The target is a YopX protein domain-containing protein from Bacillales.

Target sequence: MQEIKFRGKSLLNNKWYEGDFITDVREYERTCDKAYILPRWDKLNVPIQVDPNTVSQFTGQKDKVNHEIYLNDIAKREFDIWKTDYDNDGSPLGDELIEEGYFVGVVSQTPSGMYVLNKCRKYDIEGNLLKKCSGVKLFAHRCEVIGNIYENPELLEGVNVG

Starting minibinder: QNALGFTKEEGEIIEEALQMRVLQLYDRVEELEENGKSAADKAELKRVNKILEIAKRLYLMQYKAN

Backbone model:
């Protein structure tokens, strides 16, 4: 069963907190002045005020090193493309690696609810930029979270892609 | 006005002060859970948790007014 939780950044100490998302919604035009994260720590359940612009939902998925993947994370997703060679009687001879590299992009969700990487840069294994793209399937077990758009905007410009 | 009779501006100042204190106490809990395994550290953690419980009640009285 997929876990529903959020994270947000406190402007008071610049730390990130995760848990339930709570808003102070006013009736008149439904304005939301303040945002809070309610941590799911045992008995110490005091709402923490966070910057509403940083609130991001957990995707329910973990990356290849078991870190939780949130919307607006920046992820590096590896890919490889293989071709199976066959002999004249149709028996497989083996596999040949055709292309290998990685994408760097922003974890996003389509209107249909599918998780993708957007604002992507596609690289070969030597780190050469091949193209820019979007809508790359998340494929979480081949991903590594390397930052997020709030703390690491430079990662989307090719800086510090390591 | 909030449930304690403060203006909106006064309530916001009070909420910021409570938020800062709560963040300090959460940092203290993290320190004790990471580093403190002695009986004294466990007693200190229990005391800090009690303070956080009191802070929670004050925060909710300030915030959950109608």
């Amino acid at each position: 069963m997929q876990e529903i939780k959020f994270r947000g950044k406190s402007l008071l100490n610049n730390k990130w907190y995760e848990g339930d998302f709570i808003t102070d919604v006013r009736e008149y035009e439904r304005t939301c002045d303040k945002a809070y994260i309610l941590p799911r720590w045992d008995k110490l359940n005091v709402p923490i005020q966070v910057d509403p612009n940083t609130v991001s939902q957990f995707t329910g998925q973990k990356d290849k090193v078991n870190h939780e993947i949130y919307l607006n994370d920046i992820a590096k997703r590896e890919f490889d493309i293989w071709k199976t060679d066959y002999d004249n009687d149709g028996s497989p001879l083996g596999d040949e690696l055709i292309e290998e590299g990685y994408f760097v992009g922003v974890v996003s969700q389509t209107p249909s609810g599918m998780y993708v990487l957007n604002k992507c840069r596609k690289y070969d294994i030597e780190g050469n930029l091949l193209k820019k793209c979007s809508g790359v399937k998340l494929f979480a077990h081949r991903c590594e979270v390397i930052g997020n758009i709030y703390e690491n905007p430079e990662l989307l410009e090719g800086v510090n892609v390591g | 006005q909030n449930a304690l009779g403060f203006t909106k501006e006064e309530g916001e100042i009070i909420e910021e002060a409570l938020q800062m204190r709560v963040l300090q106490l959460y940092d203290r809990v993290e320190e004790l859970e990471e580093n403190g395994k002695s009986a004294a550290d466990k007693a200190e953690l229990k005391r800090v948790n009690k303070i956080l419980e009191i802070a929670k009640r004050l925060y909710l009285m300030q915030y959950k007014a109608n």

All structures and outcomes here are computed, and real binding may differ.

The variant containing Gln19Trp is predicted to bind far more loosely than the starting design, which remains the template. In the binder's first helix, Gln19 hydrogen-bonds to the backbone of target Pro47 and Gln49 and lies against Ile48. With tryptophan, no reliable binding position emerges, probably because the bulky ring cannot reproduce the fit of the slender amide.

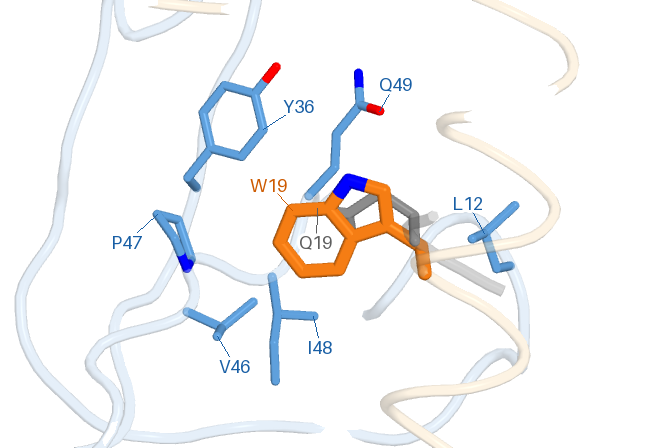
Gln19Trp near target Pro47, Ile48 and Gln49, with the old side chain in gray, the new one in orange and target residues in blue. In every panel, a dashed line is a polar contact in that particular model; only those that persist from model to model count as bonds in the text.

The prediction for Tyr26Trp places it far above the template. Tyr26, further along the first helix, touches target Trp41, Leu44 and Ile48 and hydrogen-bonds to the Val46 backbone. Tryptophan instead spreads over target loop residues Asp42, Lys43 and Leu44. The binder shifts, losing the bond from its Gln19 to Pro47, while its Glu12 and Glu33 form salt bridges with target Lys34 and Lys43. The gain may owe as much to this repositioning as to the larger ring. This variant becomes the template.

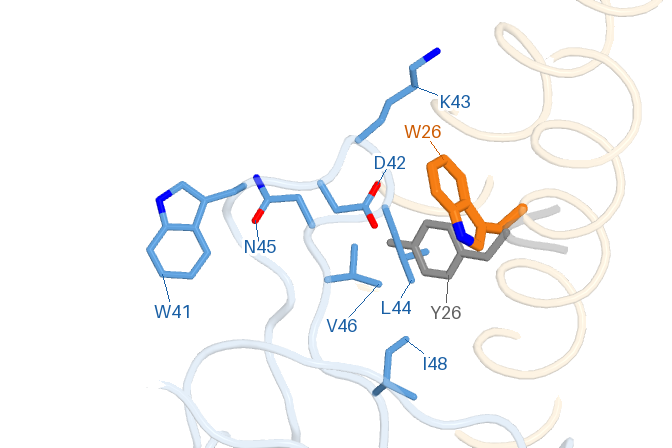
Tyr26Trp beside target Trp41, Asp42, Lys43 and Leu44.

Leu52Phe signals a large loss of predicted affinity. Leu52, in the second helix, has no lasting contact with the target, yet the variant cannot be placed reliably. The contacts offer no explanation, and leucine stays.

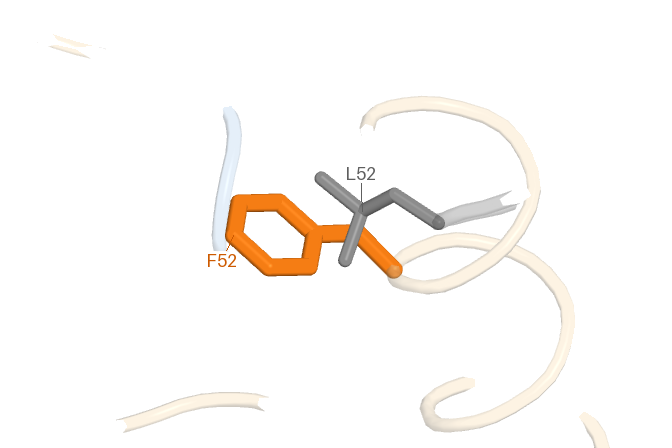
Leu52Phe laid onto the template's pose, with no target residue close enough to draw.

As for Trp26His, the binder is expected to bind worse. Histidine trades the contacts with target Lys43 and Leu44 for one with Trp41 and a hydrogen bond to Asp42. The binder moves again, and although its Lys56 gains a salt bridge to Asp42, its Glu33 and Glu15 lose their bonds to target Lys43 and Tyr36. The smaller, more polar ring may cover this loop less effectively, and Trp26 is retained.

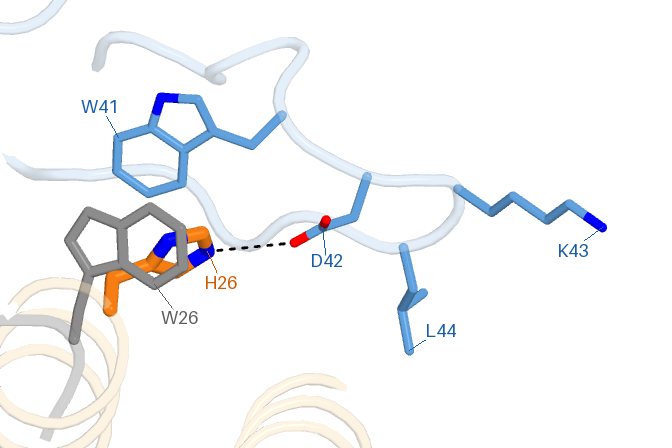
Trp26His among target Trp41, Asp42, Lys43 and Leu44.

The sequence containing Gln1Glu+Leu52Phe is modelled as binding much more loosely and is set aside. Neither original residue holds steadily to the target, and the variant has no dependable pose. Since Leu52Phe alone behaves the same way on this template, it probably suffices to explain the loss.

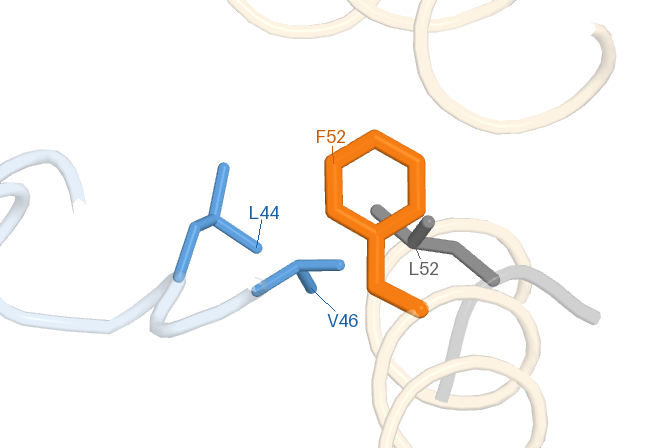
Leu52Phe, from Gln1Glu+Leu52Phe, near target Leu44 and Val46.

Tested alone, Gln1Glu is computed to be about level with the template, which stands. Neither residue engages the target from the binder's N-terminal loop, and the neighboring Asn2 loses its contact with target Tyr28 at no evident cost. This supports assigning the previous loss to Leu52Phe.

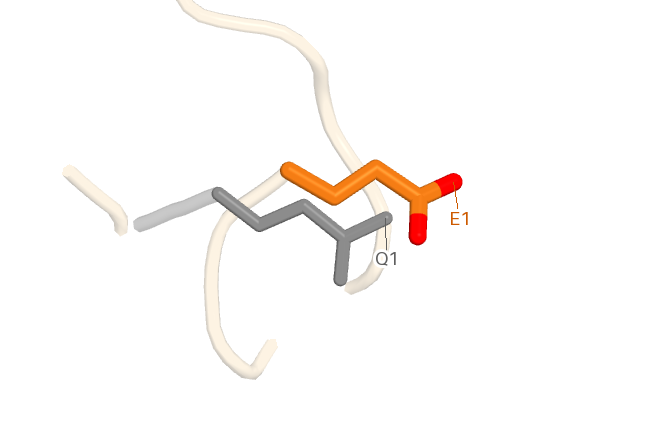
Gln1Glu, with no target residue near enough to show.

Trp26Tyr+Ile51Glu points to a gain in predicted affinity and becomes the template. The restored tyrosine touches target Trp41 and hydrogen-bonds to Asp42. As the binder shifts, its Lys56 pairs with Asp42 and reaches Leu44, and its Tyr63 meets target Tyr36, while its Glu12 and Glu15 lose their bonds to Lys34 and Tyr36.

This variant differs from the starting design only by Ile51Glu, so that substitution accounts for its advantage over the start. Yet position 51, in the second helix, has no steady target contact with either side chain. The effect is presumably indirect, perhaps through the way the helices settle.

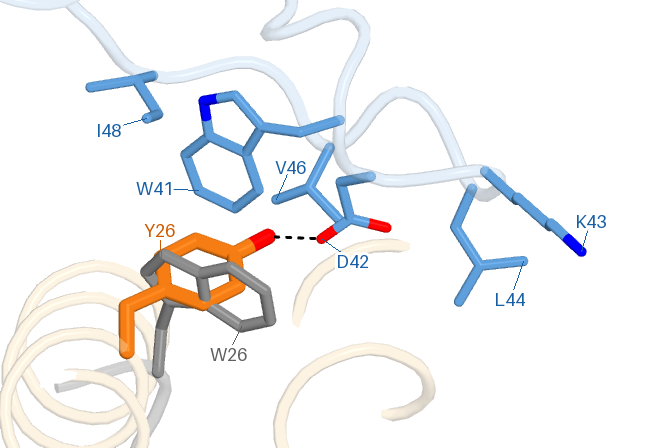
Trp26Tyr, from Trp26Tyr+Ile51Glu, beside target Trp41, Asp42 and Leu44.

With Glu12Tyr, the binder should bind about as well as before. Glu12, early in the first helix, sits near the like charge of target Glu29. Tyrosine replaces that repulsion with a hydrogen bond and side-chain packing, and binder Glu30 gains a salt bridge to target Lys15. These attractive contacts bring no clear benefit, so Glu12 stays.

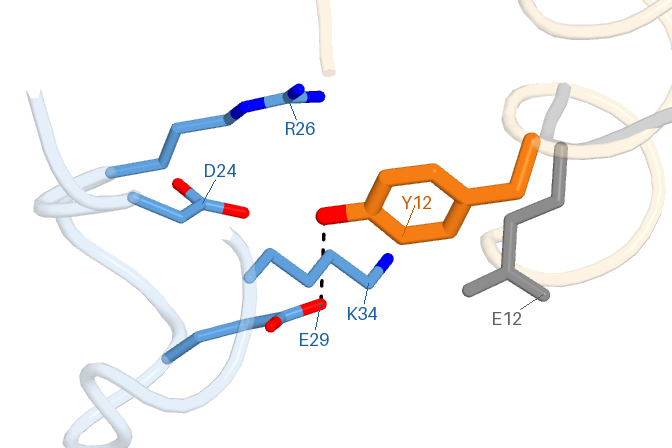
Glu12Tyr near target Glu29 and Lys34.

On the present template, the sequence containing Leu52Phe is predicted to bind more tightly and is carried forward. Where leucine makes no steady contact, phenylalanine reaches target Lys43 and Leu44, whose hydrocarbon portions suit an aromatic ring. Binder Leu23 also meets Leu44, and Glu12 and Glu15 regain their bonds to target Lys34 and Tyr36. In exchange, binder Tyr26 leaves Trp41, and Lys56 leaves Asp42 and Leu44.

The same substitution is strongly unfavorable alongside Trp26 and Ile51. Trp26 covers this same part of the target, so the two large rings may compete for space, although a contribution from Glu51 cannot be excluded.

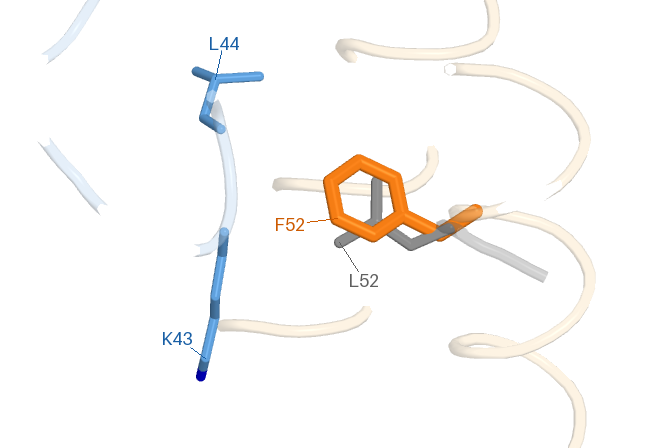
Leu52Phe beside target Lys43 and Leu44.

The prediction puts Leu23Phe roughly level with the template. From the first helix, Leu23 nestles among target Leu12, Tyr17, Leu44 and Ile48. Phenylalanine keeps most of these partners, exchanging Leu44 for Asn13. This largely nonpolar patch appears to accept a larger hydrophobic group without rewarding it, and leucine is kept.

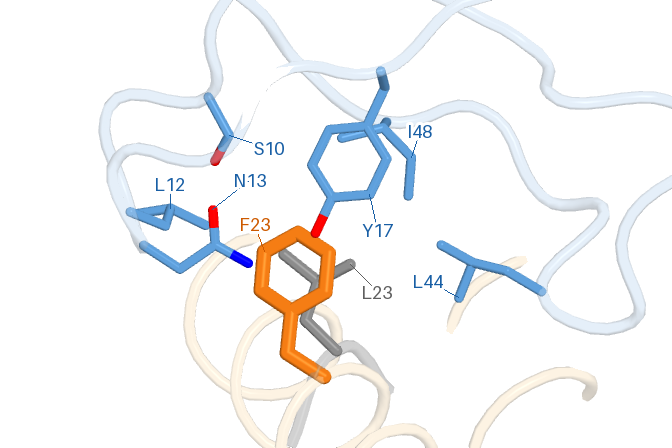
Leu23Phe among target Leu12, Asn13, Tyr17, Leu44 and Ile48.

Leu23Asn+Lys64Phe indicates a loss of predicted affinity and is not adopted. Asparagine only grazes the patch that leucine fills. Near the end of the second helix, Lys64 brushes target Glu27, whereas phenylalanine finds no regular partner. Lost nonpolar packing at position 23 is the likelier cause, but the substitutions are not separated.

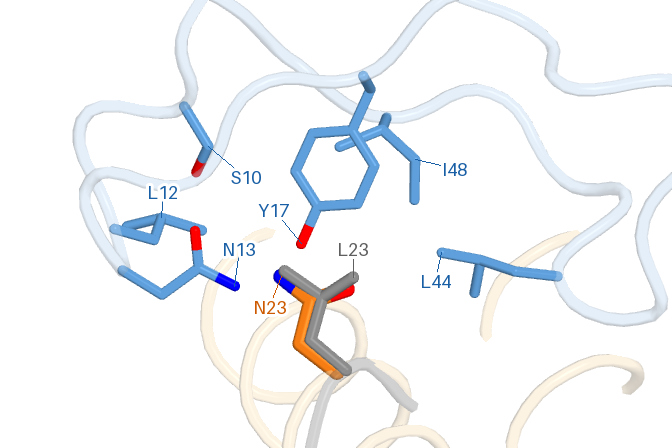
Leu23Asn, from Leu23Asn+Lys64Phe, near target Leu12, Tyr17, Leu44 and Ile48.

As for Glu16Trp, expected binding is about the same, and the template is unchanged. Glu16, in the first helix, already rests against target Leu12, and tryptophan extends the contact to Leu11. Since an acid and a large aromatic fare alike, this position seems permissive.

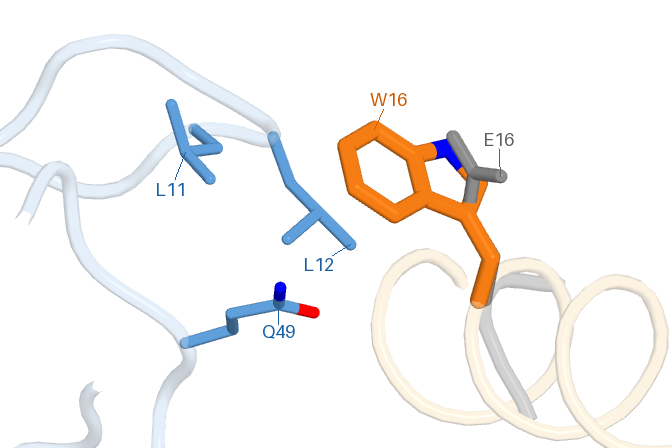
Glu16Trp beside target Leu11 and Leu12.

The variant containing Gln1Phe is modelled as binding more loosely, so Gln1 stays. Neither side chain makes a persistent contact with the target, which leaves the loss unexplained.

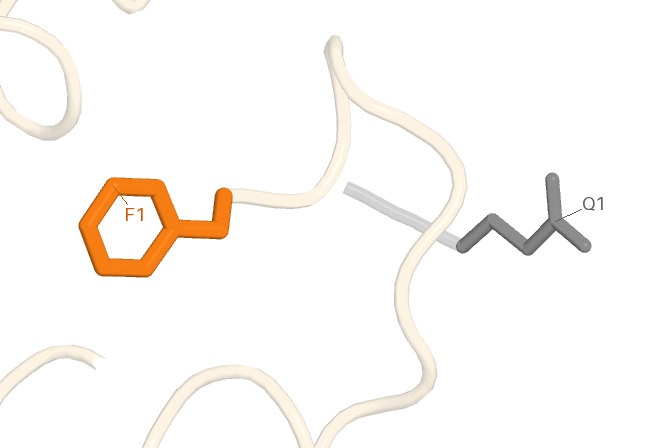
Gln1Phe, with the old binder laid onto the new pose and no target residue close enough to draw.

Gln19Ser+Leu23Phe is computed to fall far below the template and is discarded. Here Gln19 lies against target Leu12 and Ile48 and hydrogen-bonds to the Gln49 backbone. The shorter serine loses that bond and scarcely reaches Leu12, while Phe23 still occupies the nonpolar patch. Because Leu23Phe alone is about neutral, Gln19Ser is the probable cause. Together with Gln19Trp, this suggests that position 19 needs both the reach and the narrow, polar tip of glutamine.

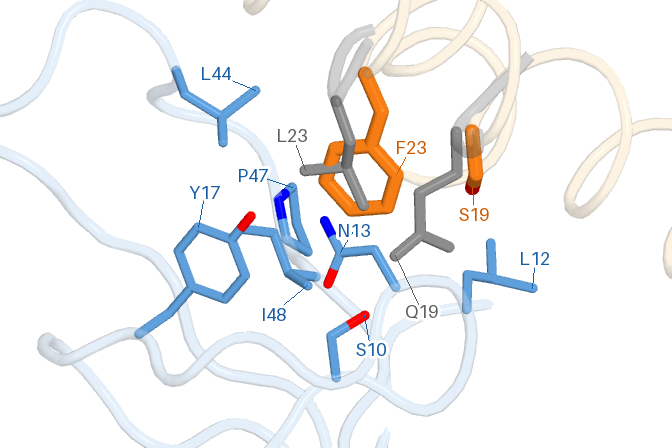
Gln19Ser+Leu23Phe near target Leu12, Tyr17, Leu44, Pro47 and Ile48.

Leu23Gln+Phe52Ile signals a large drop in predicted affinity, and the template stands. Both original residues touch target Leu44, and without them no reliable complex is found. Glutamine brings a polar group to the nonpolar patch, while isoleucine may be too short to reach Lys43 and Leu44. Either change, or both, could be responsible.

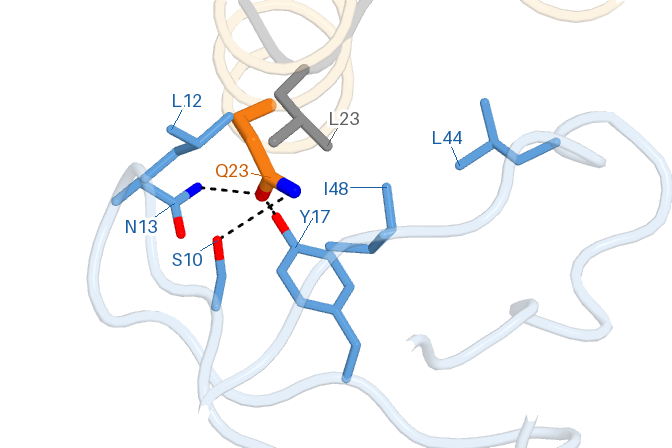
Leu23Gln, from Leu23Gln+Phe52Ile, near target Leu12, Tyr17, Leu44 and Ile48.

With Lys56Arg+Tyr63His, the binder is expected to bind about as well as before, and neither second-helix substitution is kept. Arginine preserves the contact with target Val46 but lacks the lysine's hydrogen bonds to Asn45 and the Lys43 backbone. Histidine stays against target Tyr36 and Pro47 but gives up Arg26. Binder Glu15 also loses its bond to Tyr36. The retained packing may matter more here than these hydrogen bonds, though opposing effects could cancel.

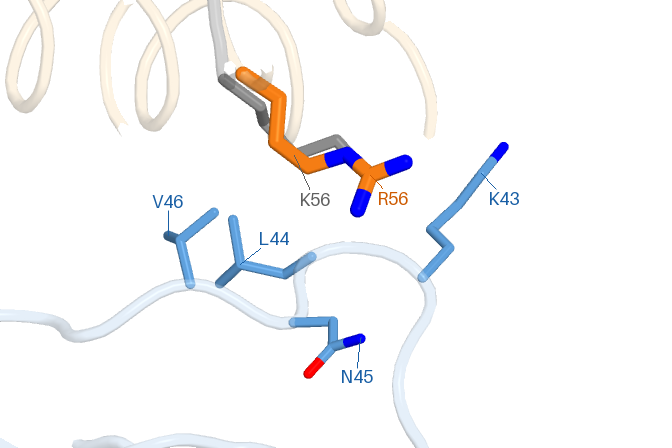
Lys56Arg, from Lys56Arg+Tyr63His, beside target Lys43, Leu44, Asn45 and Val46.

The best design is the starting sequence with Ile51Glu+Leu52Phe. It has a confidently modelled interface and is predicted to bind far better than the start.

Final sequence: QNALGFTKEEGEIIEEALQMRVLQLYDRVEELEENGKSAADKAELKRVNKEFEIAKRLYLMQYKAN

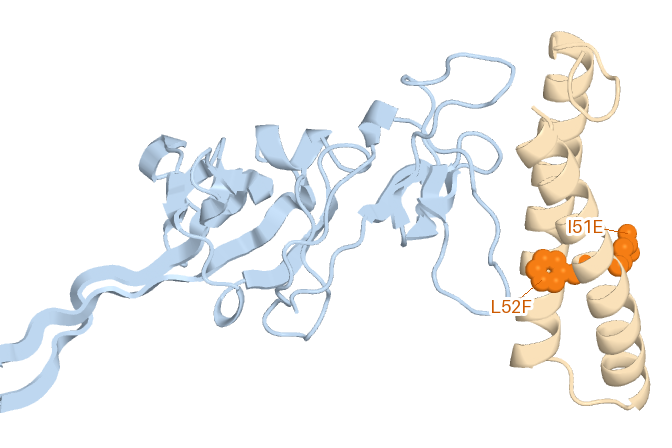
The final complex, with the target in pale blue, the binder in pale orange and the side chains of Glu51 and Phe52 as orange spheres.

Against this target, the predictions favor glutamine at binder position 19, where it reaches the backbone of target Gln49, and leucine or phenylalanine at 23, in the patch formed by target Leu12, Tyr17, Leu44 and Ile48. Around target Lys43 and Leu44, they favor binder Tyr26 with Phe52, in the presence of Glu51, which seems to act indirectly.

In the final model, binder Lys56, Tyr59 and Leu60 cover target Val46, and Tyr59 and Tyr63 cover Pro47. Acidic binder side chains meet the target's lysines: Glu12 pairs with Lys34, Asp27 with Lys15, and Glu30 and Glu33 with Lys43. Most of these positions are untested individually.

The predictions disfavor a much larger or smaller residue at binder position 19, histidine at 26, phenylalanine at 1, and Phe52 alongside Trp26 and Ile51. Polar residues at 23 also look unfavorable, although they appear only in double substitutions. Added aromatic contact at 12 or 16 brings no clear predicted gain.